User: The target is a nitrate reductase molybdenum cofactor assembly chaperone from Hydrogenothermaceae: MILSEKFELVSLLLRYPDEDIKQVVEKIDLKEIEDEKITKVINYYKETNLFEIQQEYVKSFDLNEKSTLYLTYHKFKDDPKRGNYLSRLVEYYREKGFEFVNNELPDFLPVVLEFVSYIDEETGKKVLQAFSKELNQIYEGLIKTDSKFTPLIEFILETIQEREVKQNG

The starting binder is a nanobody: QVQLVESGGGLVQPGGSLRLSCVDSRSDVYYIYSNWYRQAPGKERELVAALRITGRTYYADSVKGRFTISRDNAKNTVYLQMRDLKPEDTAVYYCNLAYSEESPDGPWGQGTQVTVSS

The predicted pose of the binder on its target:
Amino acid sequence: MILSEKFELVSLLLRYPDEDIKQVVEKIDLKEIEDEKITKVINYYKETNLFEIQQEYVKSFDLNEKSTLYLTYHKFKDDPKRGNYLSRLVEYYREKGFEFVNNELPDFLPVVLEFVSYIDEETGKKVLQAFSKELNQIYEGLIKTDSKFTPLIEFILETIQEREVKQNG
Amino acid sequence: QVQLVESGGGLVQPGGSLRLSCVDSRSDVYYIYSNWYRQAPGKERELVAALRITGRTYYADSVKGRFTISRDNAKNTVYLQMRDLKPEDTAVYYCNLAYSEESPDGPWGQGTQVTVSS
């Protein structure tokens, strides 16, 4: 599995889990992945009922502002500059030919990962590196809550070479 | 081994609709990529539509806005909904399932014939 495909899979795993996502994840052939961090989360999905995964997701991302998946919230919070940044991000997606779903904000990490998987690898890493501080904030928030989703943020951070992330085996 | 079965083809008038289905005999495996190809007489096989694991889709320019690819995860079935069919859409349609975009190989089934004529 190449890096762009791993970003797509991580994007799927960082979305609110529903029955369709759980069914997809349960059927993934682990031999094709070749990444320990992604595999750990897939095994969590295989071993855990949907309701418990949903509770973990809400605890990890919806009830804790420090680990929210809305990247520009970490940067701006209530600053009016956030609206300008979001608008520019939408235009950047459109310039690259990326079709954007209107009901999702462009700074939602799963959307960013889908975009990164769509463009060339070097440019995609630079896009993620622009959010390195926000990604590190999410990581630290997930560590503090002992989140089952922590390995996904570890994968992203290692891929963009922002820090050496400790193995949590 | 893997056996792909395409169905839903037939004879239809211009402007008509068809829904093609692709079923994998191994219902316990999910593929990262689900593709529909077509081959007209005397032409090379061409990619018509693709579906990624995230739900993102690709369409050839000639079918964009008329064709829709989808998947039923519970049934491990991939669909191609074809609307506003044109004589140029006449071809044998093949599904292909893959773990990597670089190798859209797997066994090809016999395909399903779509014929659009007045």

Where is the site?

Model: It spans the target's N-terminal helices, nearby loops and the region around F98 and E114, mixing charged and hydrophobic residues. Numbering is sequential along each chain, without an antibody scheme. Every structure, gain, loss and tie here is a computational estimate, not a measurement. Each variant is compared with the template, the best design so far.

User: What does the binder swap Y99S in CDR3 do?

Model: It is computed to be favorable and becomes the template. The starting design has no reliable pose, whereas this variant settles with S99 grazing target I2, S4 and E5. A smaller side chain may let the loop approach.

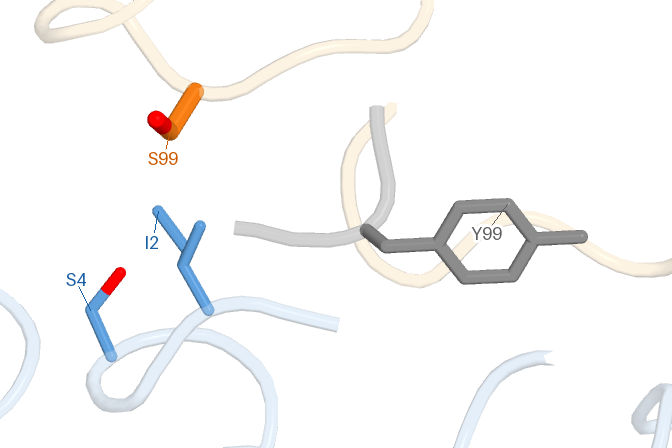
Y99S near target I2 and S4, with the old binder overlaid on the new pose (old side chain gray, new orange, target blue). Here and below, any dashes link polar atoms that lie close in one sampled model; the discussion ignores those that don't recur across predictions.

User: And I53L with R56S, in CDR2?

Model: Computed binding goes down sharply, and no dependable pose remains. In the template, I53 rests against target E8, L12, V24 and I28. R56 lies on target F98, hydrogen-bonds to the E99 backbone and forms salt bridges with E104 and E114.

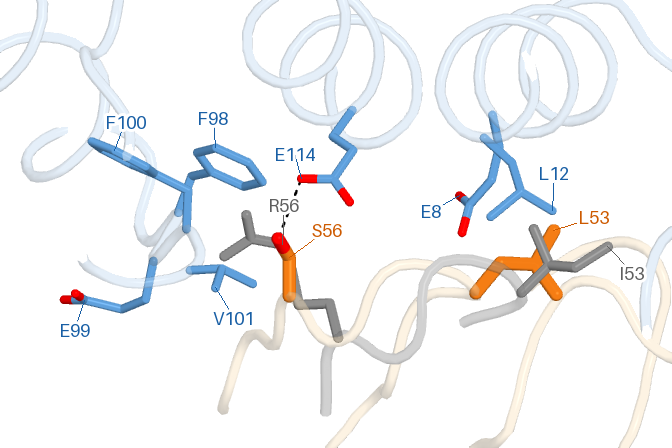
I53L and R56S with target E8, L12, F98 and E114.

User: What about Y30A in CDR1?

Model: It comes out ahead in the prediction and is kept. Alanine gives up tyrosine's contact with target V24 but retains the backbone hydrogen bond to K27. Binder D28 gains a salt bridge with K27, and binder N73 reaches V24, suggesting the ring was in the way.

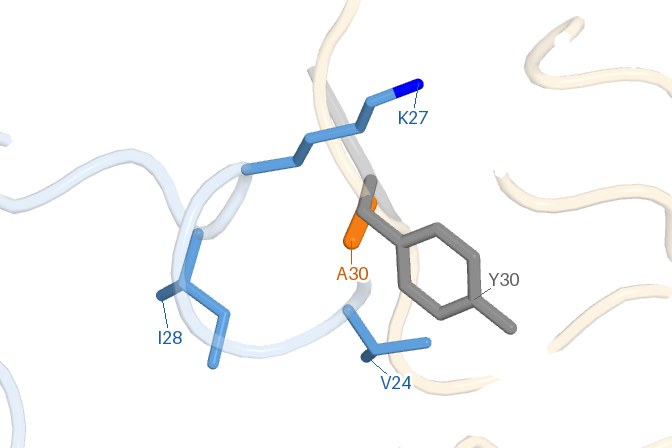
Y30A beside target V24, K27 and I28.

User: T54H with R56H?

Model: The pair is computed to be strongly unfavorable, with no settled pose. T54 normally nestles against target S11 and L12 and hydrogen-bonds to E114. Histidine may be too bulky there, and at 56 it lacks arginine's reach and dependable charge.

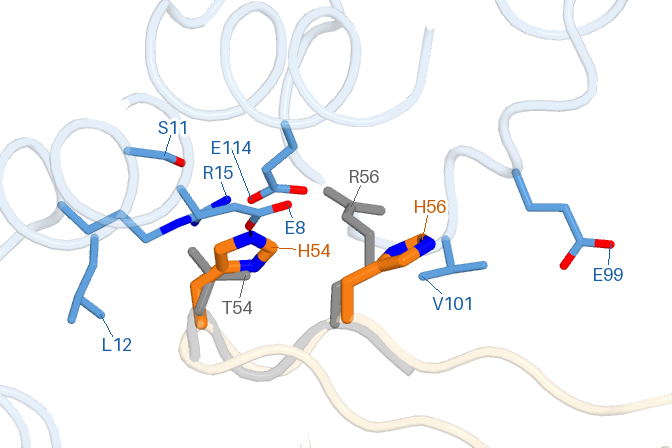
T54H and R56H among target S11, L12, E99 and E114.

User: T54E with Y58W, also in CDR2?

Model: This falls far behind in the prediction, and the pose becomes uncertain. Glutamate replaces a hydrogen-bond partner of target E114 with a like charge, while tryptophan enlarges a ring that lay against target Y118. Either could be responsible.

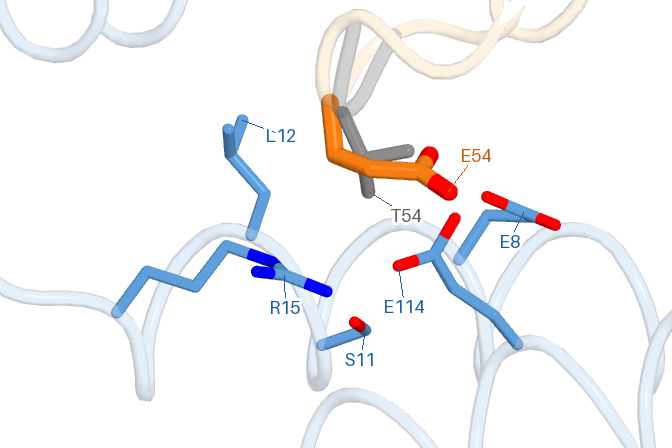
T54E, overlaid on the earlier pose, near target S11, L12 and E114.

User: A30Q with S99G?

Model: Computed binding goes down. Q30 reaches target V24, but binder N73 loses its contact there. G99 only brushes target E5, where serine sat against I2. The two effects cannot be separated.

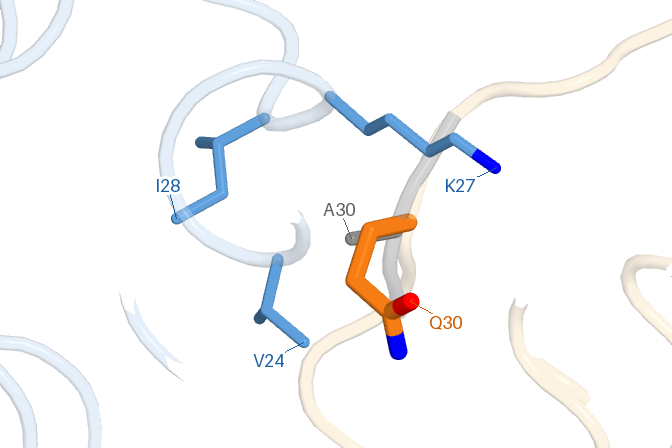
A30Q beside target V24, K27 and I28.

User: What does R56S do alone?

Model: It is computed to be unfavorable. Serine hydrogen-bonds to target E114 but loses the salt bridges, the F98 contact and the bond to the E99 backbone. Arginine's length and charge apparently suit this acidic patch, despite target R15 nearby.

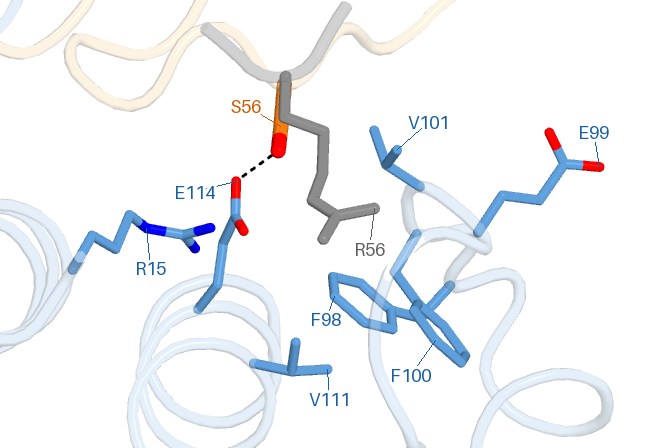
R56S with target R15, F98, E99 and E114.

User: D28N with R56G?

Model: The variant comes out far behind in the prediction, without a trustworthy pose. Both swaps remove charges that paired with the target: D28 with K27, and R56 with E104 and E114.

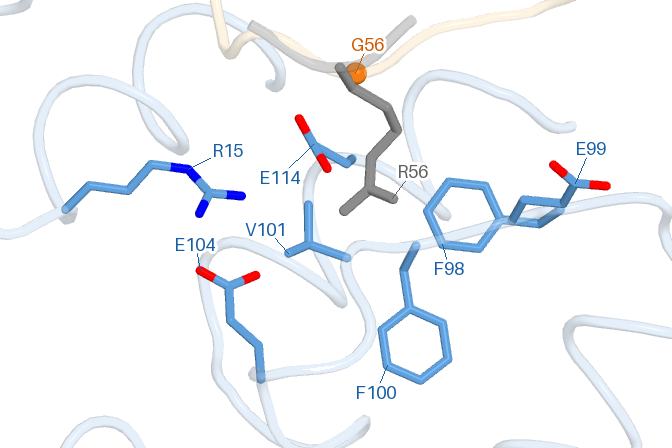
R56G with target F98, E99, E104 and E114.

User: G106S in CDR3?

Model: Computed binding is essentially unchanged, so the template stays. Neither residue makes lasting contact with the target.

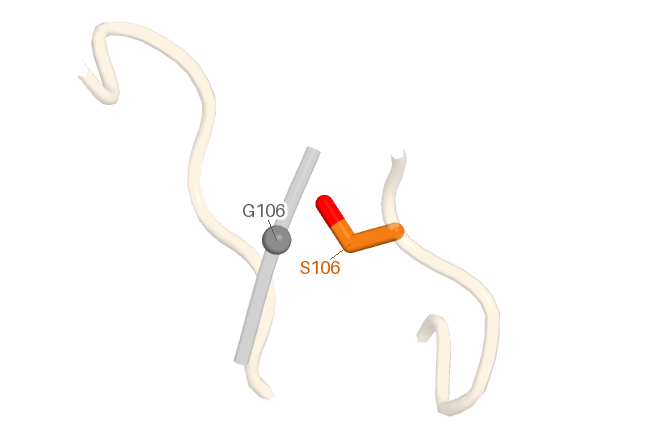
G106S, with no target residue close enough to draw.

User: A30N with R52G?

Model: Computed binding drops steeply, and no pose is reliable. R52 in CDR2 had a salt bridge with target E8 and a hydrogen bond to S117, which glycine cannot supply. Asparagine also adds bulk beside target K27, so the cause is unresolved.

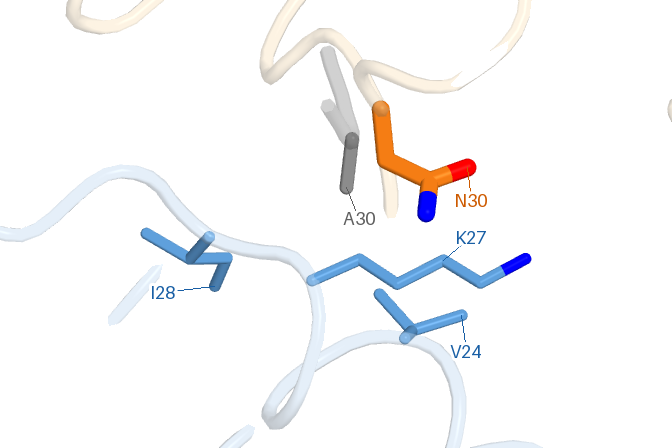
A30N beside target V24, K27 and I28.

User: I32M in CDR1 with Y58Q?

Model: Together they are computed to be favorable, and both enter the template. M32 touches the same target residues as isoleucine (M1, E5, E8 and L9), while Q58 lets go of Y118. Neighboring contacts rearrange, and binder Y33 gains a hydrogen bond to target E5. Neither swap can be credited alone.

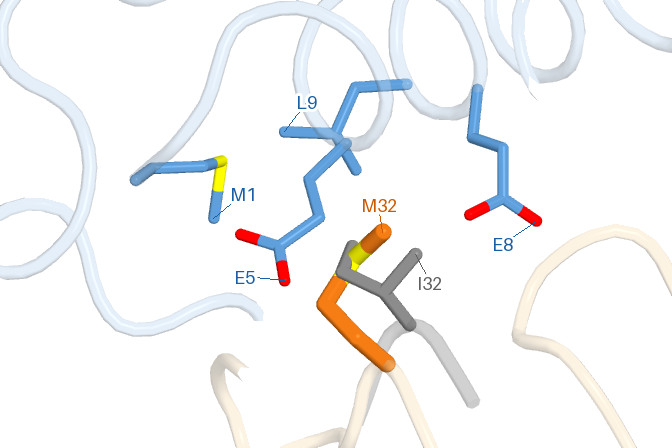
I32M against target M1, E5, E8 and L9.

User: D28E with Y33L?

Model: That comes out behind in the prediction. The longer E28 loses the salt bridge with target K27, and leucine loses tyrosine's packing and hydrogen bond with E5. New CDR3 contacts with target E5 and I2 apparently do not compensate.

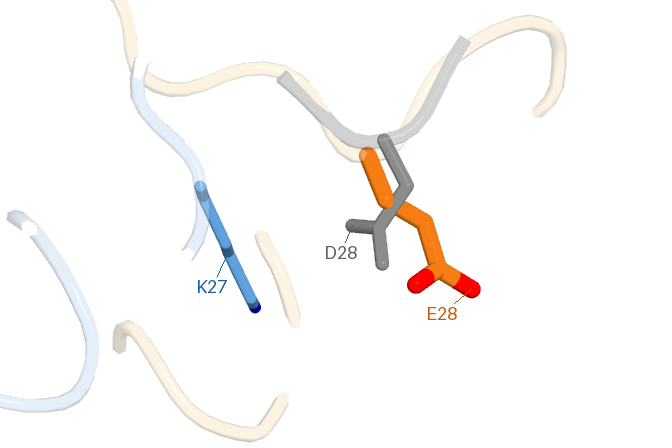
D28E beside target K27.

User: V29T in CDR1 with G106S?

Model: Computed binding goes up, and both are carried forward. T29 skims target K27 and D29 as valine did, and S106 stays clear, so their own contacts don't explain the gain. Elsewhere, binder N76 meets target K27, S100 hydrogen-bonds to E5, and E102 bonds to the M1 backbone.

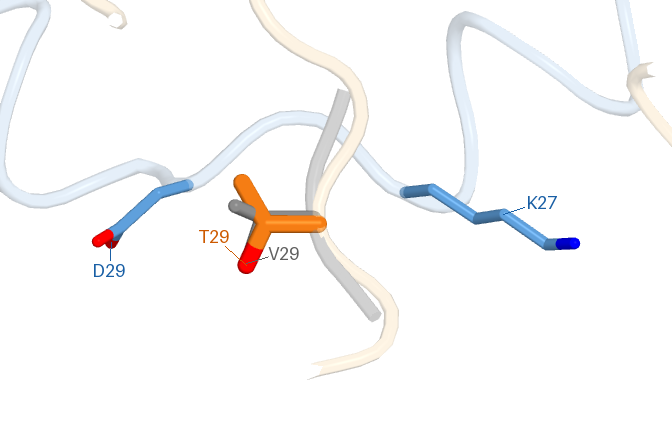
V29T near target K27 and D29.

User: E101P in CDR3?

Model: It is computed to be highly unfavorable. E101 lies against target I2 and hydrogen-bonds through its backbone to E5, despite their like charges. Proline has no backbone NH to donate and may distort the loop. It loses both contacts, and binder Y33 also leaves E5.

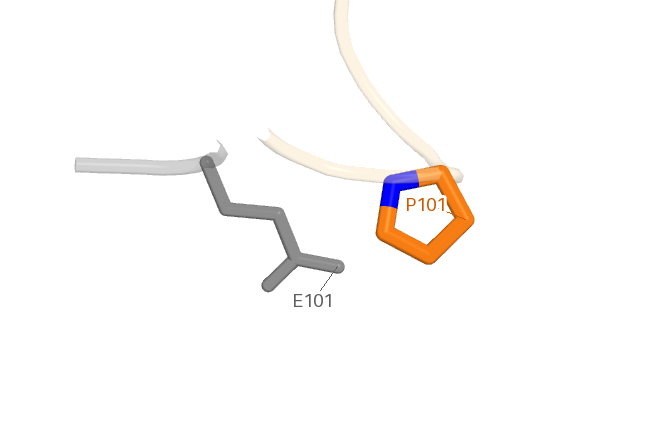
E101P, with the old binder overlaid on the new pose and no target residue close enough to draw.

User: Y33E?

Model: The prediction puts it behind. Tyrosine packs against and hydrogen-bonds to target E5, whereas glutamate makes no stable contact and may be repelled. Binder S100 loses its bond to E5 too.

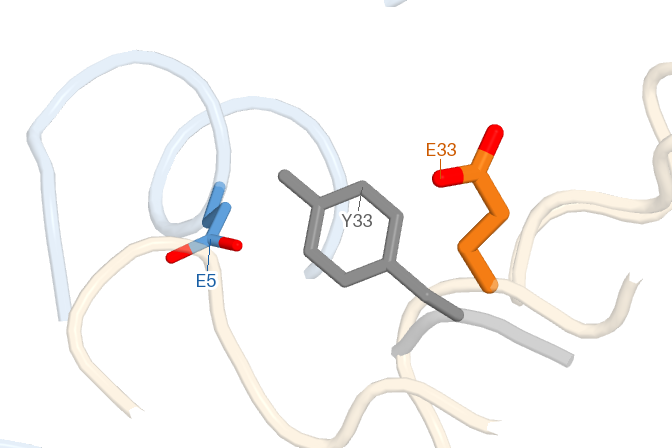
Y33E near target E5.

User: T54R?

Model: Computed binding goes down a long way, and the pose shifts. Threonine hydrogen-bonds to target E8 and E114, but arginine lands against L12 and the like-charged R15. Histidine and glutamate also appeared in losing variants, so this position probably has little room.

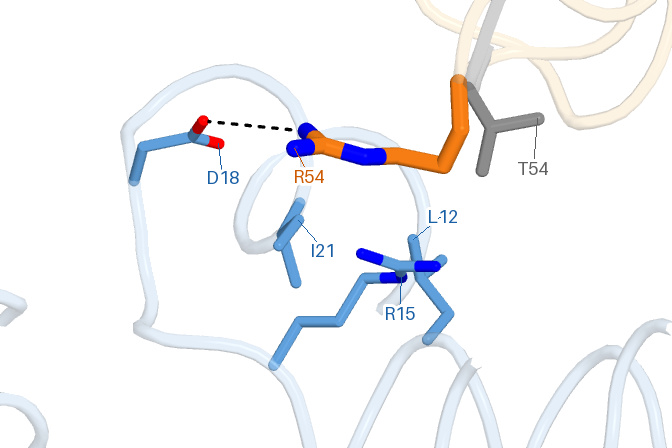
T54R near target L12 and R15, with the old binder overlaid on the new pose.

User: Y33H with R56I?

Model: They come out well behind in the prediction. H33 only grazes target E5 and E8, losing tyrosine's hydrogen bond. I56 touches target E114 but gives up F98 and the E99 backbone.

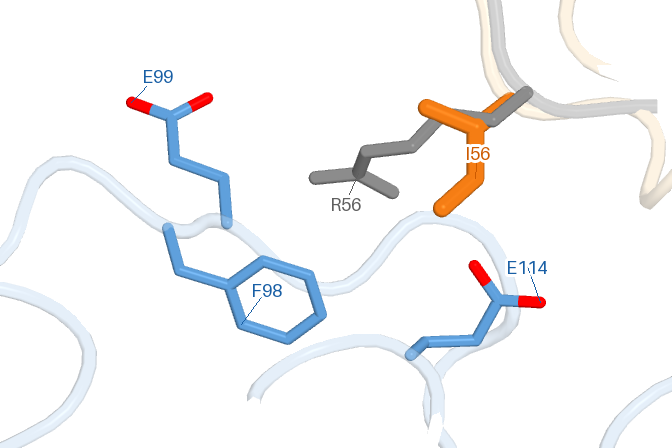
R56I with target F98, E99 and E114.

User: Y33R with S100A?

Model: This is computed to be very unfavorable. R33 gains a salt bridge with target E8, but both swaps lose hydrogen bonds to E5, and A100 also leaves M1. One new charge pair evidently does not make up the difference.

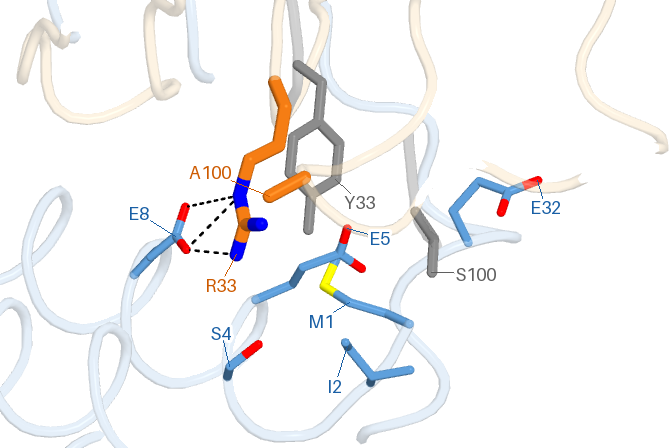
Y33R and S100A near target M1, E5 and E8.

User: Which design is best overall?

Model: The one carrying V29T, Y30A, I32M, Y58Q, Y99S and G106S, which is far ahead of the start in the prediction and has a confidently modelled interface: QVQLVESGGGLVQPGGSLRLSCVDSRSDTAYMYSNWYRQAPGKERELVAALRITGRTQYADSVKGRFTISRDNAKNTVYLQMRDLKPEDTAVYYCNLASSEESPDSPWGQGTQVTVSS

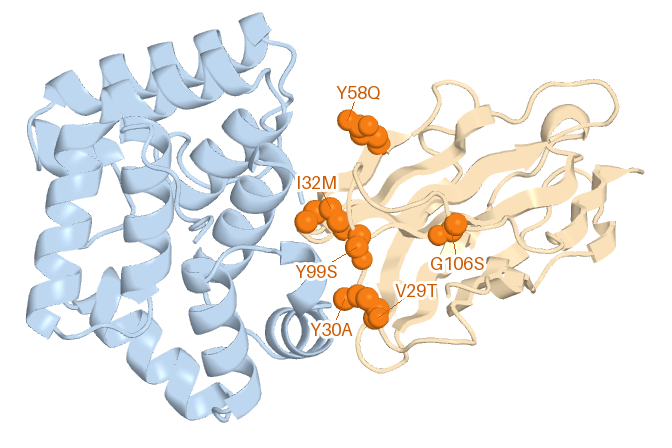
The final complex, with the target pale blue, the binder pale orange and side chains that differ from the start as orange spheres.

User: What does this target want from a binder?

Model: The predictions favor hydrogen-bond donors around target E5: the binder's Y33, S100 and the backbone of E101. In CDR2, they favor a small hydroxyl at 54 between target E8 and E114, and arginine at 56 reaching F98 and the E99 backbone. R52 pairs with target E8, hydrophobic I53 covers V24 and I28, and the short acid D28 pairs with K27, though these three were only changed alongside other swaps. Framework N73, A74 and N76 add contacts around target Q23 to K27.

Alanine at 30 and serine at 99 are favored over tyrosine. The predictions argue against bulk at 54, proline at 101, and replacing Y33 or R56.